# Covering a helical face of a DUF982 protein

The surface covered by this minibinder lay mostly on helices of a DUF982 domain-containing protein from Phyllobacterium. Leucines, a proline, an alanine and a methionine formed a nonpolar patch, bordered by charged side chains and an N-terminal loop.

Target sequence: MSMEFPSVTIQTYHSGKSRNVTSVPEAAEVLLMNWPVHDGAKLKVARQLCLDALDGKTTITQARAAFIEAAKEAGVFVDYSKRR

Starting binder, 93 residues: SKEEELLKKLVEIFREYANNNEEIVNRAARLLSNALKYYVEEEPGLKTPEELGKHLGYIAVLVLIQSPKIKISPEEAEELIKKFMKAVKEVFQ

All structures and outcomes described here were computed, and none was confirmed by experiment. Each trial was compared with its parent, the best design up to that point.

## Helix 3 and the charged edge of helix 2

Trial 1 combined R27N and Q66Y. Binder Arg27 had formed salt bridges with target Asp52 and Asp55, while Gln66 had rested on target Leu51. Grafting the pair onto the parent loosened its predicted grip. The variant could not be placed reliably, so lost charge pairing and added bulk both remained possible causes.

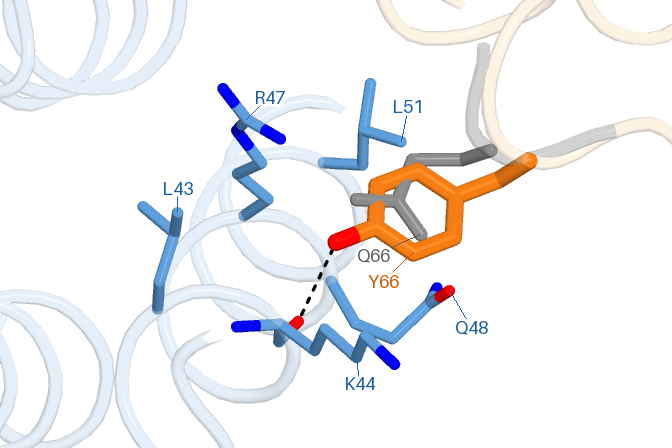
Q66Y near target Lys44, Arg47, Gln48 and Leu51, with the old side chain gray, the new one orange and target residues blue. These views use one predicted model apiece and draw its polar contacts as dashes; only those that persist from model to model count as bonds in the text.

Trial 2 paired K54I with I65F. Binder Lys54 had only grazed target Met33, as Ile65 had target Leu32 and Arg47. The variant was predicted to associate less readily than the parent. Its placement was uncertain, and such faint original contacts offered little explanation.

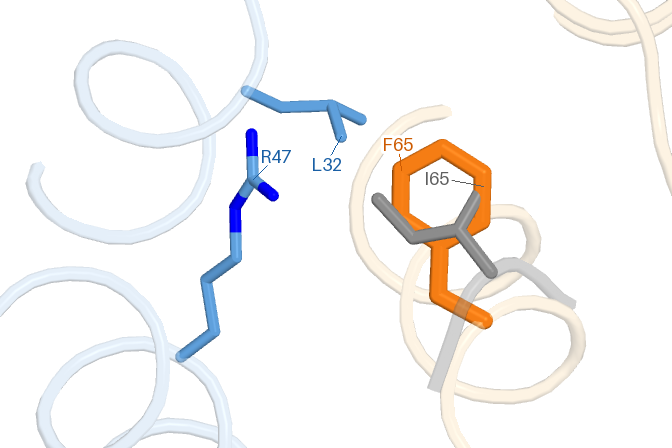
I65F beside target Leu32 and Arg47.

Trial 3 introduced R27A, N34D and Y58H. Besides the Arg27 salt bridges, these involved binder Asn34, hydrogen-bonded to the backbone of target Leu54, and Tyr58, lying across target Glu29, Leu32 and Met33. With these mutations, modelled binding appeared diminished. No dependable complex emerged, and no single mutation could be blamed.

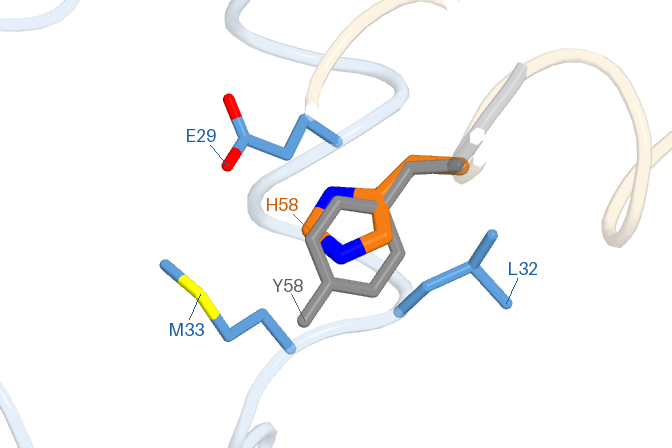
Y58H near target Glu29, Leu32 and Met33, with the variant laid onto the parent's pose.

Trial 4 made Q66W alone, replacing the glutamine that touched target Leu51. Tryptophan weakened the computed grip. No clear binding arrangement was found, but the large indole ring may have been hard to accommodate against the target helix.

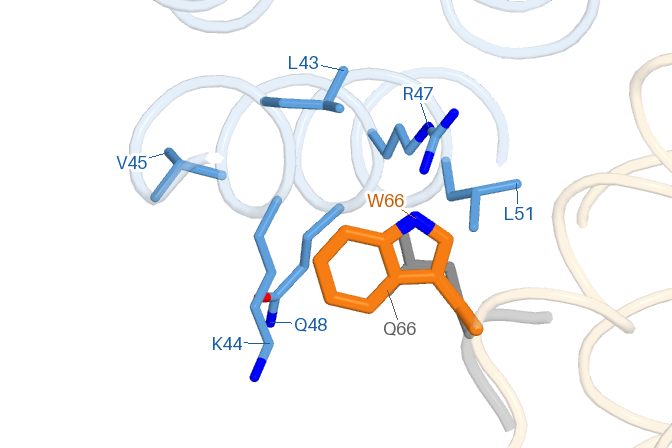
Q66W among target Lys44, Arg47, Gln48 and Leu51.

## Helix 2 and the loop that follows

Trial 5 made L31I, where binder Leu31 had packed against target Leu51, Leu54 and Asp55. This variant was predicted to associate far more readily and became the parent. Ile31 kept the same partners; elsewhere, binder His55 reached target Ala28 and binder Glu42 left target Met1. The contacts did not explain so large a gain, though branching closer to the backbone may have fitted the patch more snugly.

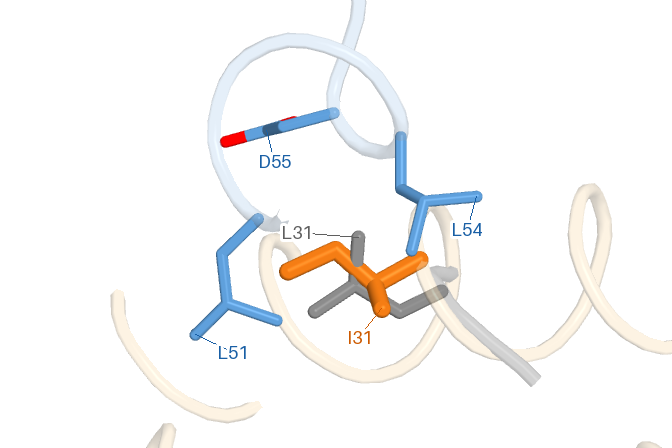
L31I against target Leu51, Leu54 and Asp55.

Trial 6 combined R27H, E43T and L46I. Binder Arg27 had paired with the target aspartates, Glu43 had sat near the like charge of target Glu4, and Leu46 had brushed target Glu26. In their presence, predicted binding appeared essentially unaffected, and the parent stayed. His27 hardly reached target Asp55, while binder Tyr39 and His55 gained hydrogen bonds to target Glu29. Either the Arg27 bridges mattered little or other changes offset their loss.

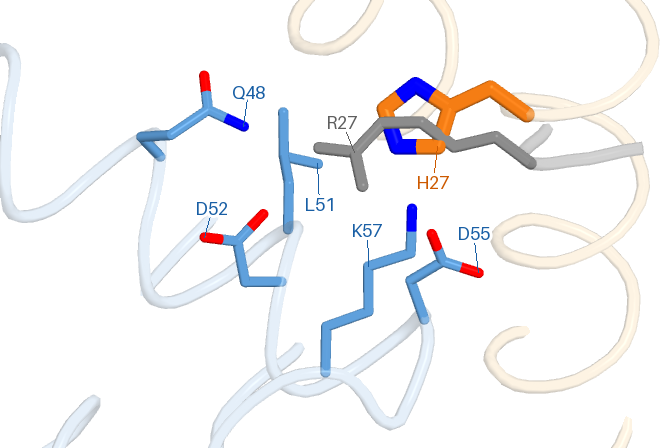
R27H near target Asp52 and Asp55.

Trial 7 joined I31M to Y38W. Binder Ile31 had occupied the target's leucine patch, while Tyr38 had covered target Glu4, Ser23 and Pro25 and hydrogen-bonded to Ser23 and Glu26. Adding both greatly loosened the predicted grip. The resulting geometry was unreliable; flexible methionine, bulky tryptophan or both may have fitted poorly.

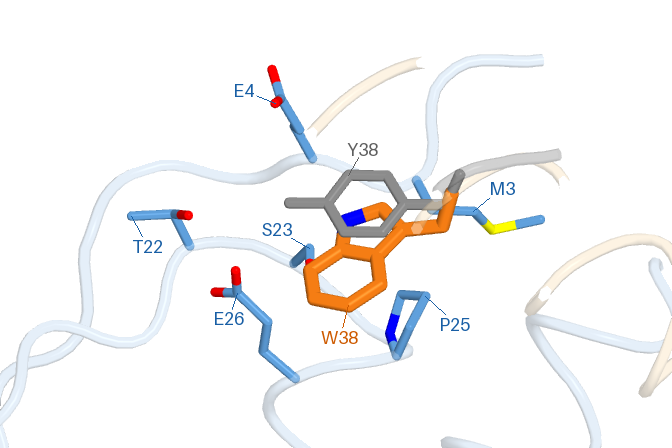
Y38W near target Glu4, Ser23, Pro25 and Glu26, with the variant laid onto the parent's pose.

Trial 8 made I31F, again at the leucine patch, with H55M. Binder His55 had touched target Ala28 and Glu29 and hydrogen-bonded to the backbone of target Pro25. The variant was predicted to associate far less readily. It found no convincing position, possibly because phenylalanine crowded the patch, although H55M could have contributed.

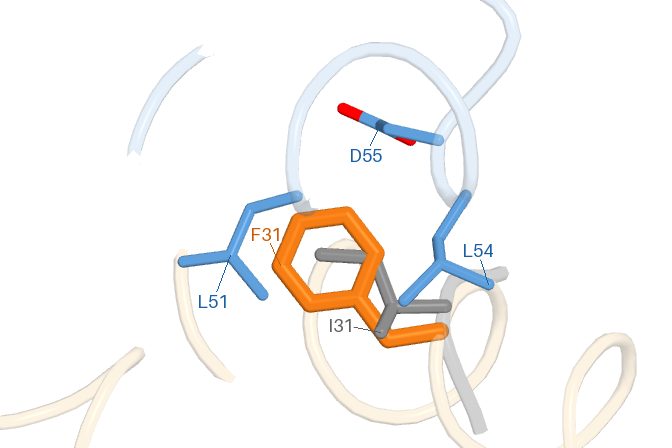
I31F against target Leu51, Leu54 and Asp55.

Trial 9 coupled I31A at the same patch with K47R, where binder Lys47 had formed a salt bridge with target Glu29. With this pair, computed binding appeared sharply diminished. Ala31 only skimmed target Leu54, and Arg47 held no lasting contact. Alanine was probably too short to fill the site, though the missing bridge may also have mattered.

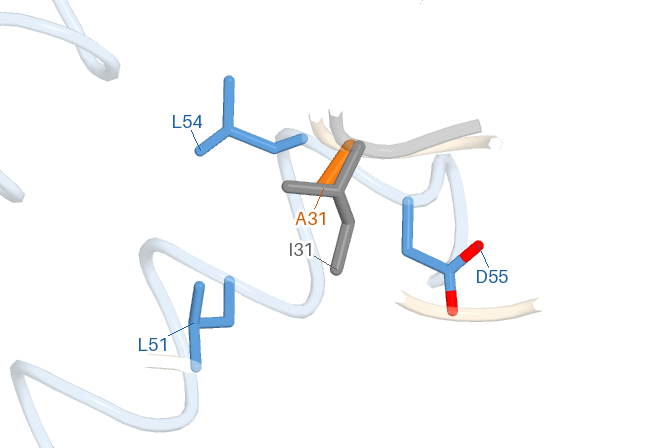
I31A beside target Leu51, Leu54 and Asp55.

## The target helix from Pro25 to Met33

Trial 10 brought together Y39R, L46H and K54V. These binder positions had respectively touched target Pro25, grazed Glu26 and leaned on Met33. Grafting them onto the parent loosened its modelled hold. Arg39 paired with target Glu29, Val54 still met target Met33, and His46 had no stable partner. The new salt bridge perhaps failed to repay the loss of ring packing on proline.

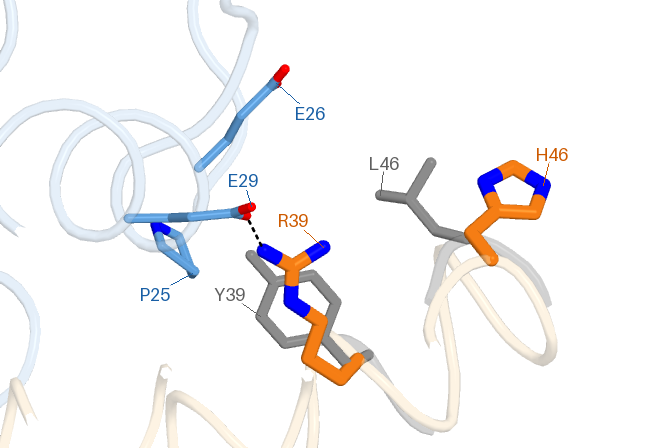
Y39R and L46H near target Pro25, Glu26 and Glu29.

Trial 11 combined H55I and M85K. Binder His55 had contacted target Pro25, Ala28 and Glu29, whereas Met85, on helix 4, had no consistent target contact. The variant was predicted to associate more readily, and both mutations were carried forward. Ile55 gave up the backbone hydrogen bond and packed against target Glu29 and Met33, while Lys85 remained unengaged. Nonpolar contact with methionine was a plausible reason, but neither mutation was tested alone.

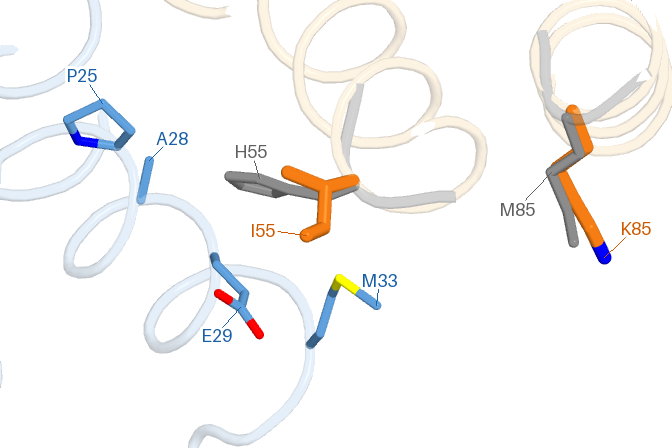
H55I and M85K, with target Pro25, Ala28, Glu29 and Met33.

Trial 12 paired R30I with Y38L. Binder Arg30 had bridged to target Asp55, close to target Lys57; Tyr38 had covered target Ser23 and Pro25, hydrogen-bonding to Ser23 and Glu26. With both replaced, predicted binding appeared greatly diminished. Ile30 lay against target Asp55, and Leu38 against target Glu4 and Pro25. Trading polar partners for hydrocarbon beside acidic groups was probably costly.

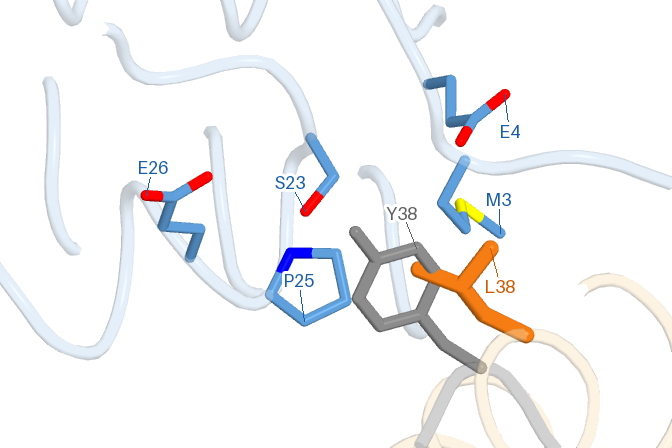
Y38L among target Glu4, Ser23, Pro25 and Glu26.

Trial 13 made A35V, I55A and Y58A. Binder Ala35 had scarcely reached target Leu54, Ile55 had met target Glu29 and Met33, and Tyr58 had covered target Leu32 and Met33. Together the mutations improved the predicted grip, giving a new parent. Val35 packed against target Pro25 and Leu54, Ala55 merely brushed target Glu29, and Ala58 touched target Glu29 and Met33. Binder Ile59 also gained target Pro25 and Ala28. Valine may have filled a gap while the alanines let helix 3 settle closer.

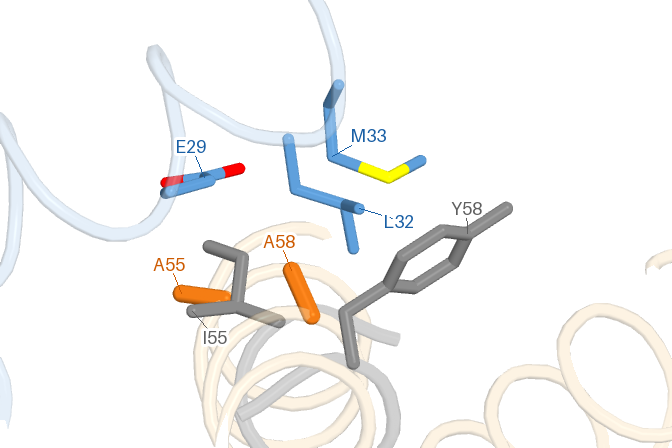
Y58A and I55A facing target Glu29, Leu32 and Met33.

## Around target Leu51 and the polar rim

Trial 14 combined Y38H, L62W and Q66D. Binder Tyr38 had spanned target Met3, Glu4, Ser23 and Pro25, and Leu62 had nestled among target Ala28, Leu32, Arg47 and Leu51. Binder Gln66 had touched target Arg47 and Leu51 and hydrogen-bonded to the Lys44 backbone. The variant was predicted to associate far less readily. Of those target partners, His38 kept Ser23 and Pro25, Trp62 lost Ala28, and Asp66 retained only Leu51. Tryptophan may have propped helix 3 away, while the shorter side chains covered less surface.

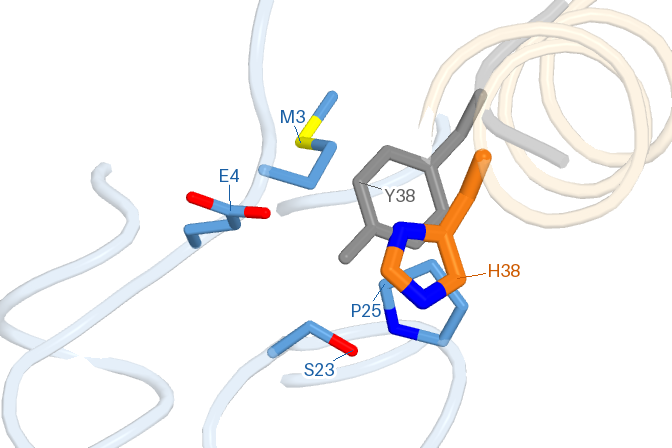
Y38H near target Met3, Glu4, Ser23 and Pro25.

Trial 15 made R27N and I31R, replacing the binder's partners for the target aspartates and leucine patch. In their presence, modelled binding appeared much diminished. Arg31 formed a salt bridge with target Asp55, but Asn27 lost contact, the binder shifted, and its Asn34 and Val35 left target Leu54. A long charged side chain likely suited this nonpolar site poorly.

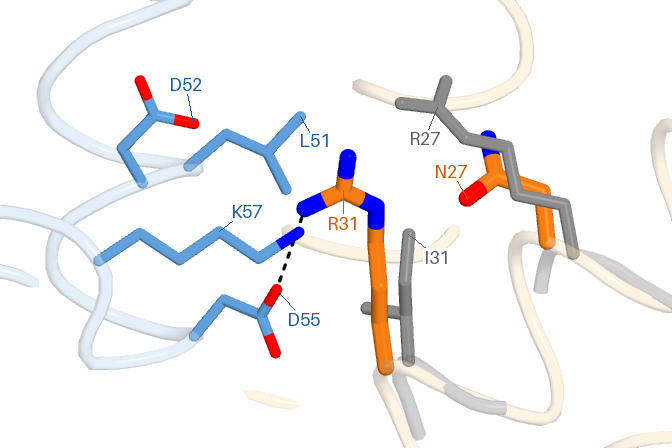
I31R and R27N near target Leu51, Asp52, Asp55 and Lys57, with the parent laid onto the new pose.

Trial 16 tested Q66E, at the glutamine contacting target Lys44, Arg47 and Leu51. The mutation left the predicted grip about unchanged and was not kept. Glu66 preserved the packing, formed a salt bridge with target Lys44 and hydrogen-bonded to target Gln48. The cost of stripping water from the charges may have cancelled the benefit.

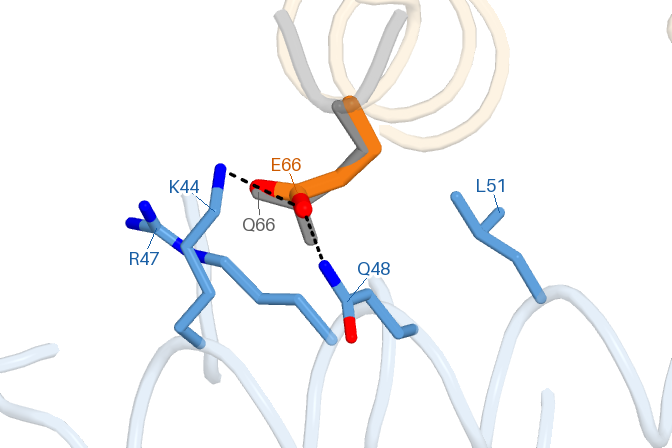
Q66E among target Lys44, Arg47, Gln48 and Leu51.

## The whole interface

The best design came from trial 13 and was predicted to bind far better than the start. It carried L31I, A35V, H55A, Y58A and M85K.

Final sequence: SKEEELLKKLVEIFREYANNNEEIVNRAARILSNVLKYYVEEEPGLKTPEELGKALGAIAVLVLIQSPKIKISPEEAEELIKKFKKAVKEVFQ

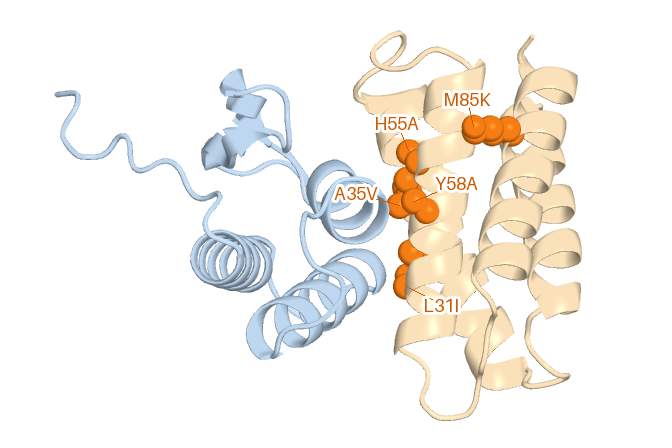
The final complex, with the target pale blue, the binder pale orange and side chains that differ from the start as orange spheres.

The predictions favored closely fitted, medium-sized nonpolar side chains at the center. The clearest case was binder Ile31 on target Leu51 and Leu54: it far outperformed leucine, and variants containing methionine, phenylalanine, alanine or arginine there fared much worse, though each had another mutation. Binder Val35, Ile59 and Leu62 completed this core. Alanines at binder positions 55 and 58 were favored in combination with Val35.

At the rim, the favored binders kept Tyr38 for ring packing and hydrogen bonding, Tyr39 on target Pro25, Asn34 on the target backbone and Arg30 beside target Asp55, all on evidence from combined mutations. Binder position 66 accepted glutamine or glutamate. The predictions argued against large aromatics there, against putting charge into the leucine patch, and against giving up packing to gain a salt bridge.